# Fitting an antibody Fv to a YcfA family protein

How can one binding surface suit both greasy side chains and the positive charges beside them? This site on a YcfA family protein, from the bacterial candidate phyla, mixes valine, isoleucine and methionine with arginine, lysine and exposed backbone. A binder must cover nonpolar surface without stranding polar groups. Every structure here is a model, and every gain, loss or tie is estimated by computation rather than measured.

Target sequence: MPKIPTLKSREVEHILERAGFVFIRQKGSHRMYIQGMRAVVLPWHTKDLRKGTLSNIIARSGLSVEEFLNLR

Starting Fv: VH: QVQLVQSGAEVKKPGASVKVSCKASGYDFTKSFINWVRQAPGQGLEWMGWIEFKRGRTNYAQKVQGRVTMTADTSTSTAYMDLRSLRSDDTAVYYCARLLLDDDDDDDEEKMVWGQGTTVTVSS VL: DIVMTQTPLSLSVTPGQPASISCKSSQSLPPLTPRHGIYWYLQKPGQPPQLLIYEMSNRASGVPDRFSGSGSGTDFTLKISRVEAEDVGIYYCMQISRKSDTFGQGTKVEIK

Predicted complex (target, then binder):
Amino acid sequence: MPKIPTLKSREVEHILERAGFVFIRQKGSHRMYIQGMRAVVLPWHTKDLRKGTLSNIIARSGLSVEEFLNLR
Amino acid sequence: QVQLVQSGAEVKKPGASVKVSCKASGYDFTKSFINWVRQAPGQGLEWMGWIEFKRGRTNYAQKVQGRVTMTADTSTSTAYMDLRSLRSDDTAVYYCARLLLDDDDDDDEEKMVWGQGTTVTVSS
Amino acid sequence: DIVMTQTPLSLSVTPGQPASISCKSSQSLPPLTPRHGIYWYLQKPGQPPQLLIYEMSNRASGVPDRFSGSGSGTDFTLKISRVEAEDVGIYYCMQISRKSDTFGQGTKVEIK
């Protein structure tokens, strides 16, 4: 089972953009991204993302954990 | 109001090509993806691929890879799907579609906007 | 590739009665939970498809609460608690993956 590291919002945004997601808008403290028929919501702050939040983002991105981390 | 308006019906012979257009209006579509889905008579829906509108990046379904080219013209807000080497089993209604995130409520709701469809008939 | 199989392919329902449509994936969705990759569409007669349910259980804007989605593993279900005349059409499940999107064959719902 791949280990999910600690990541910040800017690092995750970079990964999503490299995966081909397009930033749509920021609504409050959350940024919204789309690729095809898939949408991802990213909390936007300076602290480390909680593991549950990061796991959910990875799942919604459609990438395996390995694929996601390789786009860092 | 977001709308996708497609080009009119086409009748083609086997071996020819068809290019279907999908014009978007009522929003900024430089931050969008256009999906293409077709439906053969009496059959279910078949996803063909998507194009990222601004950069022209594409992802094609394996079944049509090599025969399809999807393009976009941001100056006219129009996406195109070009299917080559047509066969009789390409006879279908072709739809363009776009995912929208609804801004009107507190909830992050997803909404799909579909074009009206373009009938392509391939016959000898 | 992931094949989505719907059952039944056709339903004939008395108005006001419940309906249930099953969708099974040919394999587990990789790193996705069922919640994130399963969508339901309705294609009413003469219309393009419309999104009913996104991410397995969330109703799209304007969809009545008589529609609900659920599932686990490879098995997913759309339920209509009380079928009305306006619910006639073909229902599709769809999965989204990083490689491609795949629709089920469709389930035609008719009123008796």

Numbering runs sequentially along each chain and follows no antibody scheme. Binder residues are labelled heavy or light, and all others belong to the target. Each mutant is made from, and compared with, the working design, meaning the best so far.

## Tryptophan in place of heavy Glu110

Heavy Glu110, in CDR-H3, only grazes target Met37, Ala39 and Arg60. What does a large aromatic side chain do here?

Result: The mutant is a better predicted binder and becomes the working design. Heavy Trp110 rests against Ile34 and Ala39. Heavy Leu99 and heavy Leu101 give up Ile34, and the latter gains Arg25. The indole probably covers this nonpolar patch better than a carboxylate can.

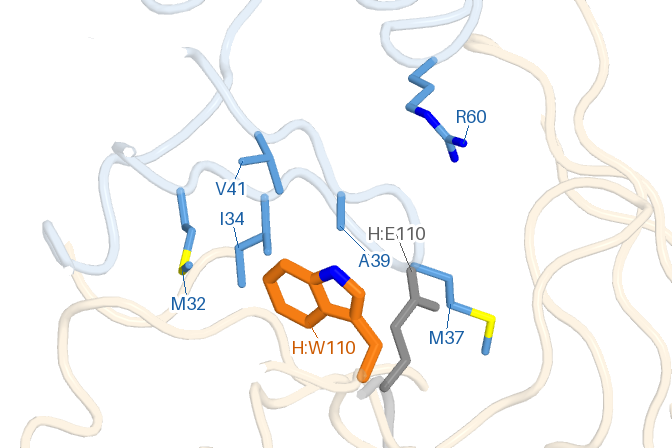
Tryptophan (orange) in place of heavy Glu110 (gray), with target residues in blue, including Ile34, Met37, Ala39 and Arg60. Here and below, any dashes link polar atoms that lie close in one sampled model; the description keeps to bonds found in a majority of the models.

## Tryptophan in place of heavy Phe33, glutamate in place of light Asp101

Heavy Phe33, in CDR-H1, lies against target Val22, Ile34, Gln35 and Gly36. Light Asp101, in CDR-L3, brushes Met37. What happens when both grow?

Result: The modelled interaction gets weaker, and neither change is kept. The complex cannot be modelled reliably, so no contacts explain the loss. The larger ring may crowd its site, but either change could be responsible.

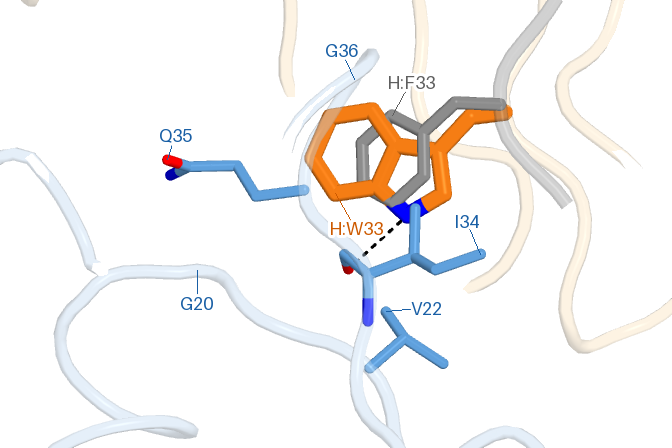
Tryptophan in place of heavy Phe33, with target Val22, Ile34, Gln35 and Gly36.

## Tyrosine in place of heavy Phe33, glutamate in place of heavy Asp105, proline in place of light Gly37, methionine in place of light Tyr39

Heavy Phe33 covers the patch around target Val22 and Ile34, and heavy Asp105 skims Lys27. In CDR-L1, light Gly37 has no lasting contact, while light Tyr39 hydrogen-bonds to the Met37 backbone. How does this combination fare?

Result: It is a poorer predicted binder and is dropped. Heavy Tyr33 keeps the ring's contacts and bonds to the Gly20 backbone, but heavy Arg57 loses its own bond there, and heavy Lys31 stops packing against Ile24. Light Met39 lacks the bond to Met37, and the new glutamate and proline find no steady partner. The lost contacts may outweigh the gain, though no single change can be blamed.

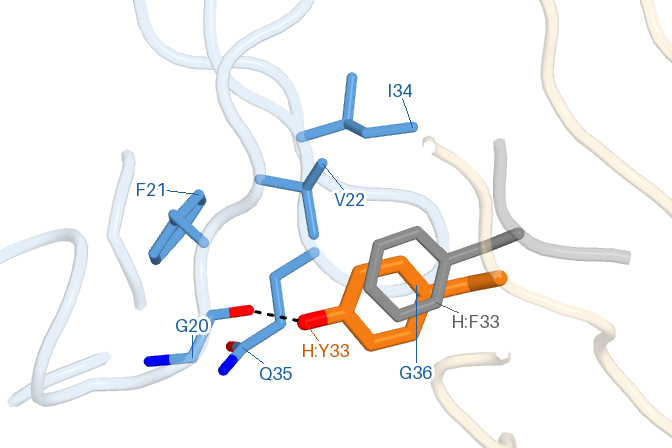
Tyrosine in place of heavy Phe33, with target Gly20, Val22 and Ile34.

## Arginine in place of heavy Lys31, glutamine in place of light Arg98

Heavy Lys31, in CDR-H1, touches target Val22 and Ile24 and hydrogen-bonds to the Ile24 backbone. Light Arg98, in CDR-L3, leans on Leu63. Does reshaping one positive charge and removing another matter?

Result: Predicted binding is about the same, so the working design stays. Heavy Arg31 reproduces the lysine's contacts, light Gln98 shifts to Gly62, and heavy Asn35 picks up Gly36. This looks like an even exchange.

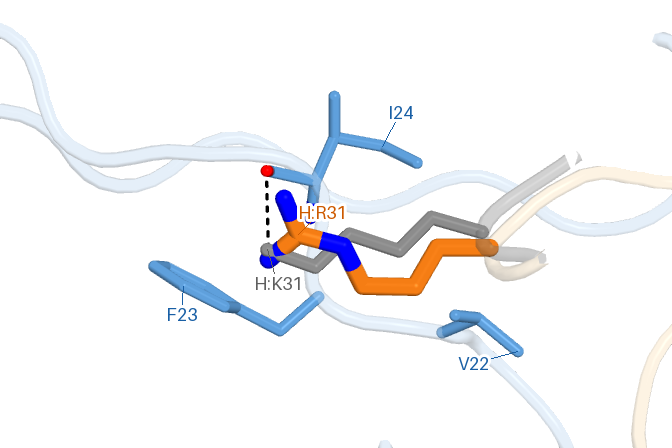
Arginine in place of heavy Lys31, with target Val22, Phe23 and Ile24.

## Glutamate in place of both heavy Arg57 and light Arg98

Heavy Arg57, in CDR-H2, sits against target Gly20 and hydrogen-bonds to its backbone. Light Arg98 contacts Leu63. What follows from reversing both charges?

Result: A poorer predicted binder emerges, with no dependable placement on the target, and it is set aside. Glutamate's side chain cannot donate a hydrogen bond to a backbone carbonyl as arginine's can, which may contribute, but the two effects cannot be separated.

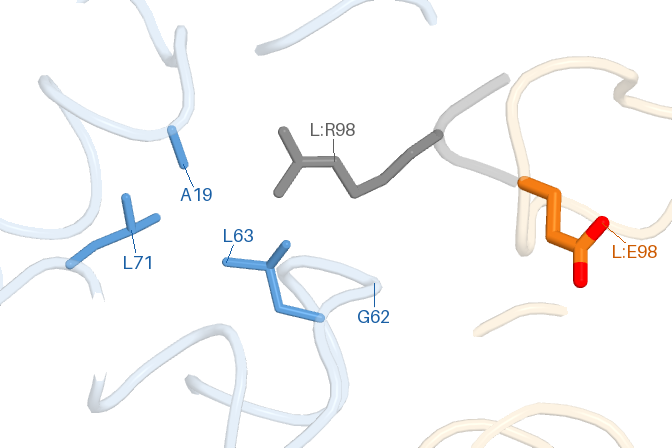
Glutamate in place of light Arg98, with target Gly62, Leu63 and Leu71.

## Phenylalanine in place of light Tyr39

Light Tyr39 hydrogen-bonds to the backbone of target Met37. What is the effect of removing just its hydroxyl?

Result: The modelled interaction hardly changes, and tyrosine stays. Light Phe39 loses the bond and only brushes Met37, suggesting that this bond alone adds little.

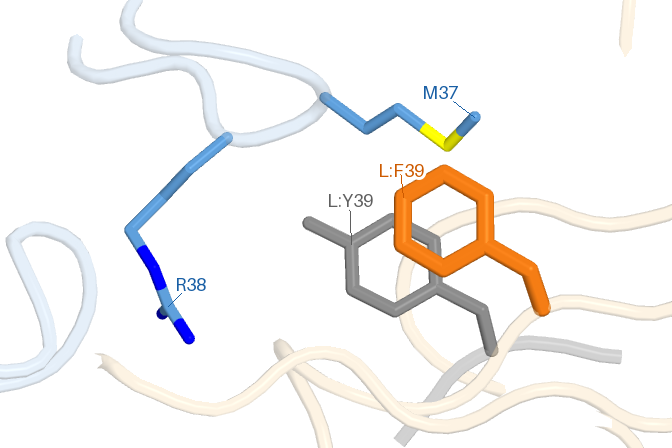
Phenylalanine in place of light Tyr39, with target Met37 and Arg38.

## Valine in place of heavy Met112, isoleucine in place of light Arg35

Heavy Met112, in CDR-H3, presses against target Met37. Light Arg35, in CDR-L1, has no stable target partner in the working design. How do two branched nonpolar residues compare?

Result: The modelled interaction gets stronger, and both changes carry forward. Heavy Val112 still meets Met37, although light Met94 no longer does, and light Ile35 remains unengaged. Light Arg98 gains a salt bridge to Glu67. Removing a positive charge near a basic surface may help, as may a better fit around Met37, but neither is tested alone.

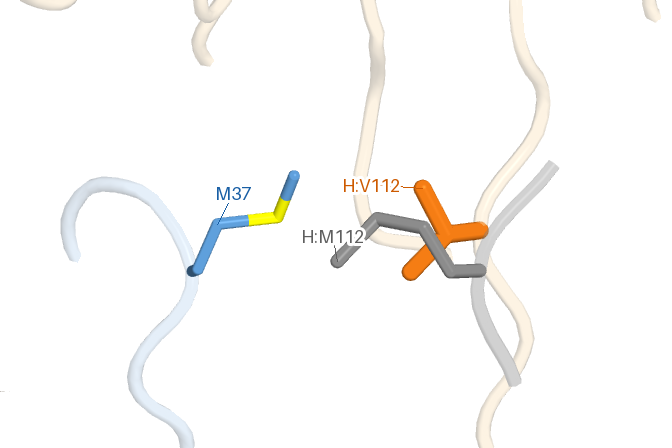
Valine in place of heavy Met112, with target Met37.

## Arginine in place of heavy Lys31, glutamate in place of heavy Asp108, serine in place of light Gly37, glutamine in place of light Arg98

Heavy Lys31 contacts target Val22 and Ile24, heavy Asp108 in CDR-H3 meets Met32, and light Gly37 grazes Arg38. Light Arg98 touches Leu63 and pairs with Glu67. What do these polar replacements do together?

Result: They yield a better predicted binder, the new working design. Heavy Glu108 forms a salt bridge with Arg60, and light Ser37 hydrogen-bonds to Arg38. Light Gln98 keeps Leu63 and trades the salt bridge for bonds to Gln35 and the Ser61 backbone. Heavy Arg31 lies against Ile24 and bonds to its backbone, while the heavy Asp103 backbone bonds to Lys27.

The heavy 31 and light 98 changes were neutral as a pair earlier, which hints that the longer acid or the serine matters. The surrounding design has since changed, however, so credit stays with the group.

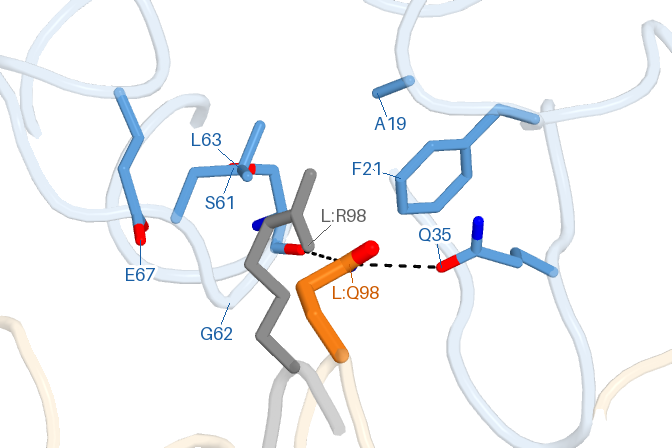
Glutamine in place of light Arg98, with target Gln35, Ser61, Leu63 and Glu67.

## Alanine in place of heavy Arg31, leucine in place of heavy Phe33, tyrosine in place of heavy Glu52, glutamine in place of heavy Arg57

Heavy Arg31 and heavy Arg57 bond to the target backbone at Ile24 and Gly20, respectively. Heavy Phe33 spans Val22 and Ile34 through Gly36, and heavy Glu52 also touches Val22. How does the model respond to resurfacing CDR-H1 and CDR-H2?

Result: The mutant is a far poorer predicted binder and is discarded. No trustworthy arrangement of the complex is found. Losing both arginines and the flat ring plausibly undoes this side of the interface, though each change's share is unknown.

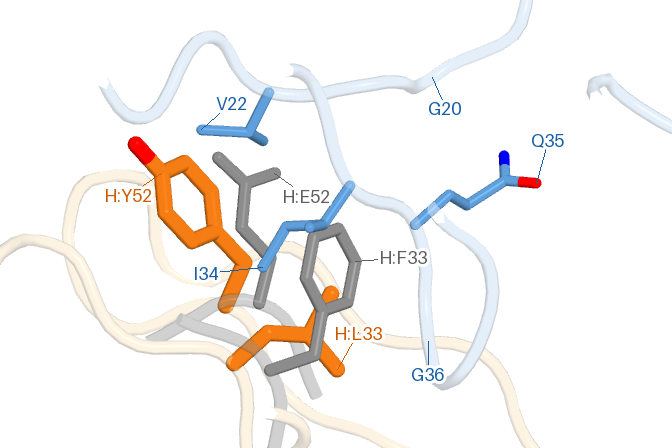
Leucine in place of heavy Phe33 and tyrosine in place of heavy Glu52, laid onto the earlier design's pose beside target Gly20, Val22 and Ile34.

## Glutamate in place of heavy Arg57, glutamine in place of heavy Ala97

Heavy Arg57 bonds to the target Gly20 backbone, and heavy Ala97, at the base of CDR-H3, scarcely reaches Met37. What comes of an acid at one and an amide at the other?

Result: The modelled interaction gets weaker, so both are left behind. Heavy Glu57 loses the bond, and heavy Gln97 still only skims Met37. That methionine loses heavy Asn35 and gains packing from light Tyr39. Both mutants carrying heavy Glu57 fare worse, which casts suspicion on it without isolating it.

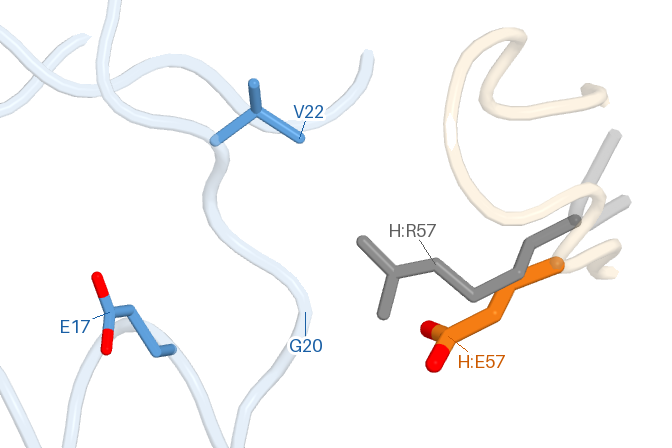
Glutamate in place of heavy Arg57, with target Glu17, Gly20 and Val22.

## Phenylalanine in place of heavy Ser32

Heavy Ser32, in CDR-H1, makes glancing contact with target Ile34. What does a nonpolar ring do beside that isoleucine?

Result: This is a poorer predicted binder, and serine remains. Heavy Phe32 finds no steady contact, while the bonds from light Ser37 to Arg38 and light Tyr39 to Met37 disappear. The bulk may shift how the whole Fv sits.

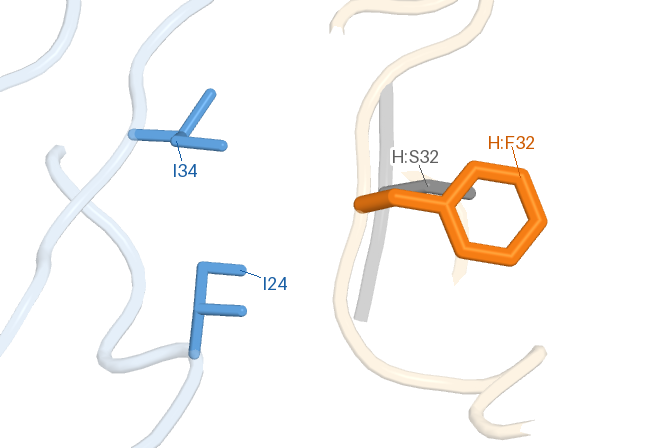
Phenylalanine in place of heavy Ser32, with target Ile24 and Ile34.

## Isoleucine in place of heavy Asp103

Heavy Asp103, in CDR-H3, forms a salt bridge with target Arg25 and bonds through its backbone to Lys27. What happens when hydrocarbon replaces the charge?

Result: The modelled interaction gets stronger, and isoleucine joins the working design. Heavy Ile103 keeps the backbone bond and nestles against His30, Met32 and Val41. Heavy Asp102 gains a salt bridge to Lys27, and heavy Leu101 reaches Ile24. Burying nonpolar surface probably repays the lost ion pair, especially with a neighbouring acid available to meet the target's charge.

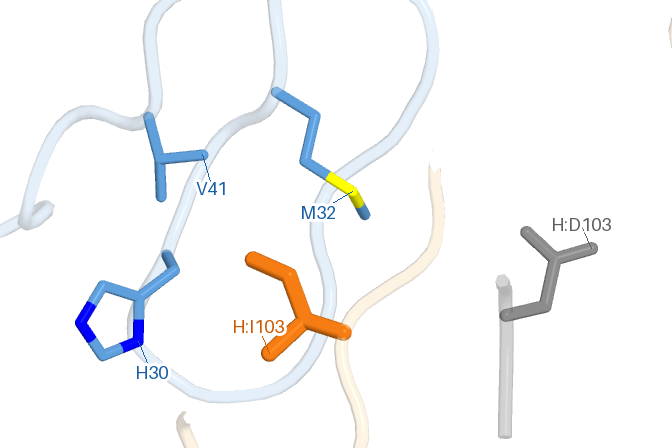
Isoleucine in place of heavy Asp103, with the old binder laid onto the new pose beside target His30, Met32 and Val41.

## Aspartate in place of heavy Ser32

Heavy Ser32 still just brushes target Ile34. How does a small acid fare here?

Result: Aspartate makes a poorer predicted binder and is not retained. Its contact with Ile34 stays marginal, heavy Leu101 loses Ile24, and light Tyr39 loses its bond to Met37. Since a ring and an acid both disturb contacts elsewhere, this position may need a small, neutral residue to support the loop.

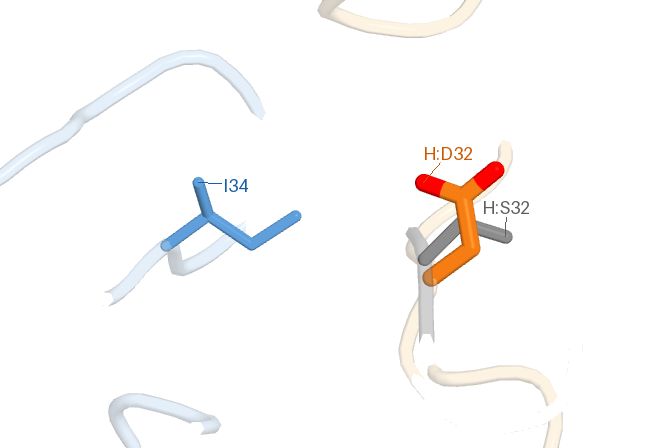
Aspartate in place of heavy Ser32, with target Ile34.

## Isoleucine in place of light Thr33

Light Thr33, in CDR-L1, has no persistent contact with the target. Does making it nonpolar alter anything?

Result: Predicted binding holds about level, and threonine stays. Light Ile33 is no more engaged, which probably explains the tie, although heavy Leu101 loses Ile24.

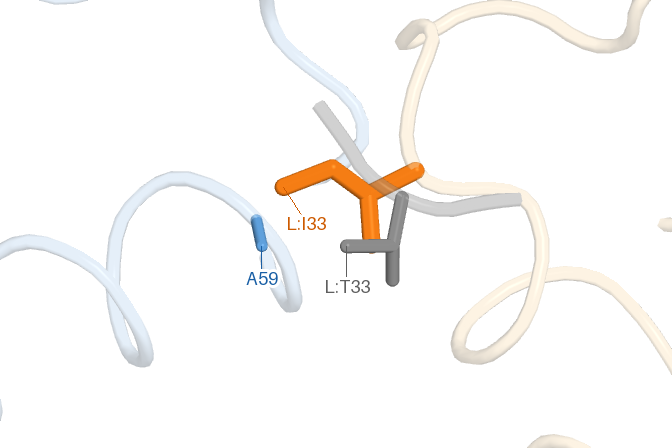
Isoleucine in place of light Thr33, with target Ala59.

## Valine in place of heavy Leu101

Heavy Leu101, in CDR-H3, lies against target Ile24 and Met32, and its backbone bonds to Arg25. What does shortening it do?

Result: The modelled interaction is about as strong as before, and leucine is kept. Heavy Val101 loses both packing contacts but preserves the bond, so the backbone may matter more here than side-chain reach.

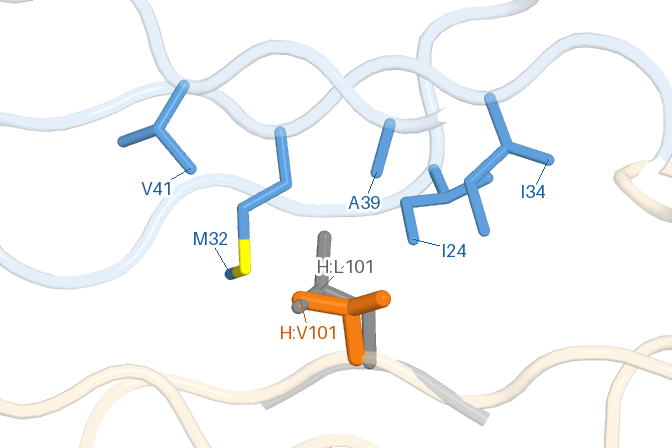
Valine in place of heavy Leu101, with target Ile24, Met32 and Ile34.

## Isoleucine in place of light Thr33, methionine in place of light Ile38

Neither of these CDR-L1 residues touches the target consistently. What happens when they change together?

Result: The mutant is neither a better nor a poorer predicted binder, and the working design stands. Both new side chains also lack steady target contacts, the likely reason for the tie.

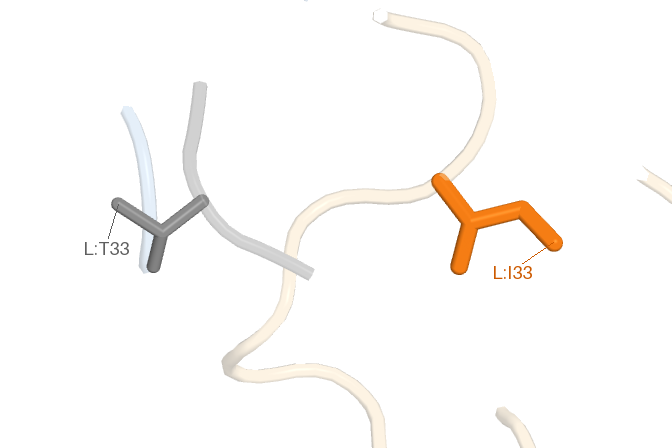
Isoleucine in place of light Thr33, with the old binder laid onto the new pose and no target residue near enough to draw.

## The resulting design

The best design overall is the one that introduces heavy Ile103, a far better predicted binder than the start, with a confidently modelled interface. It also carries heavy Arg31, heavy Glu108, heavy Trp110, heavy Val112, light Ile35, light Ser37 and light Gln98.

Final Fv: VH: QVQLVQSGAEVKKPGASVKVSCKASGYDFTRSFINWVRQAPGQGLEWMGWIEFKRGRTNYAQKVQGRVTMTADTSTSTAYMDLRSLRSDDTAVYYCARLLLDIDDDDEEWKVVWGQGTTVTVSS VL: DIVMTQTPLSLSVTPGQPASISCKSSQSLPPLTPIHSIYWYLQKPGQPPQLLIYEMSNRASGVPDRFSGSGSGTDFTLKISRVEAEDVGIYYCMQISQKSDTFGQGTKVEIK

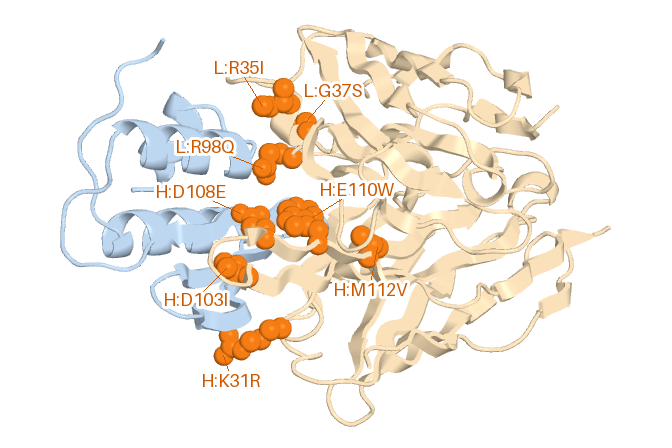
The whole final complex, with the target pale blue, the binder pale orange and side chains that differ from the start as orange spheres.

## What this target wants

The predictions favor nonpolar CDR-H3 side chains over the target's strands. The clearest cases, each tested alone, are tryptophan at heavy 110, against Ala39, and isoleucine at heavy 103, against His30, Met32 and Val41. Heavy Phe33 and heavy Trp50 add aromatic cover around Gln35 and Gly36, while heavy Asn35, heavy Leu99 and heavy Val112 surround Met37.

Around that core, the models favor acids that reach positive charges: heavy Asp28 and heavy Asp102 for Arg25, the latter also for Lys27, and heavy Glu108 and light Glu55 for Arg60. Hydrogen-bonding side chains appear to suit heavy 57, light 37 and light 98, though that evidence comes from combined changes.

The predictions argue against a bulky or acidic residue at heavy 32 and, less certainly, against replacing heavy Phe33 or heavy Arg57. They are largely indifferent to the light Tyr39 hydroxyl, valine at heavy 101, and the changes tried at light 33 and light 38.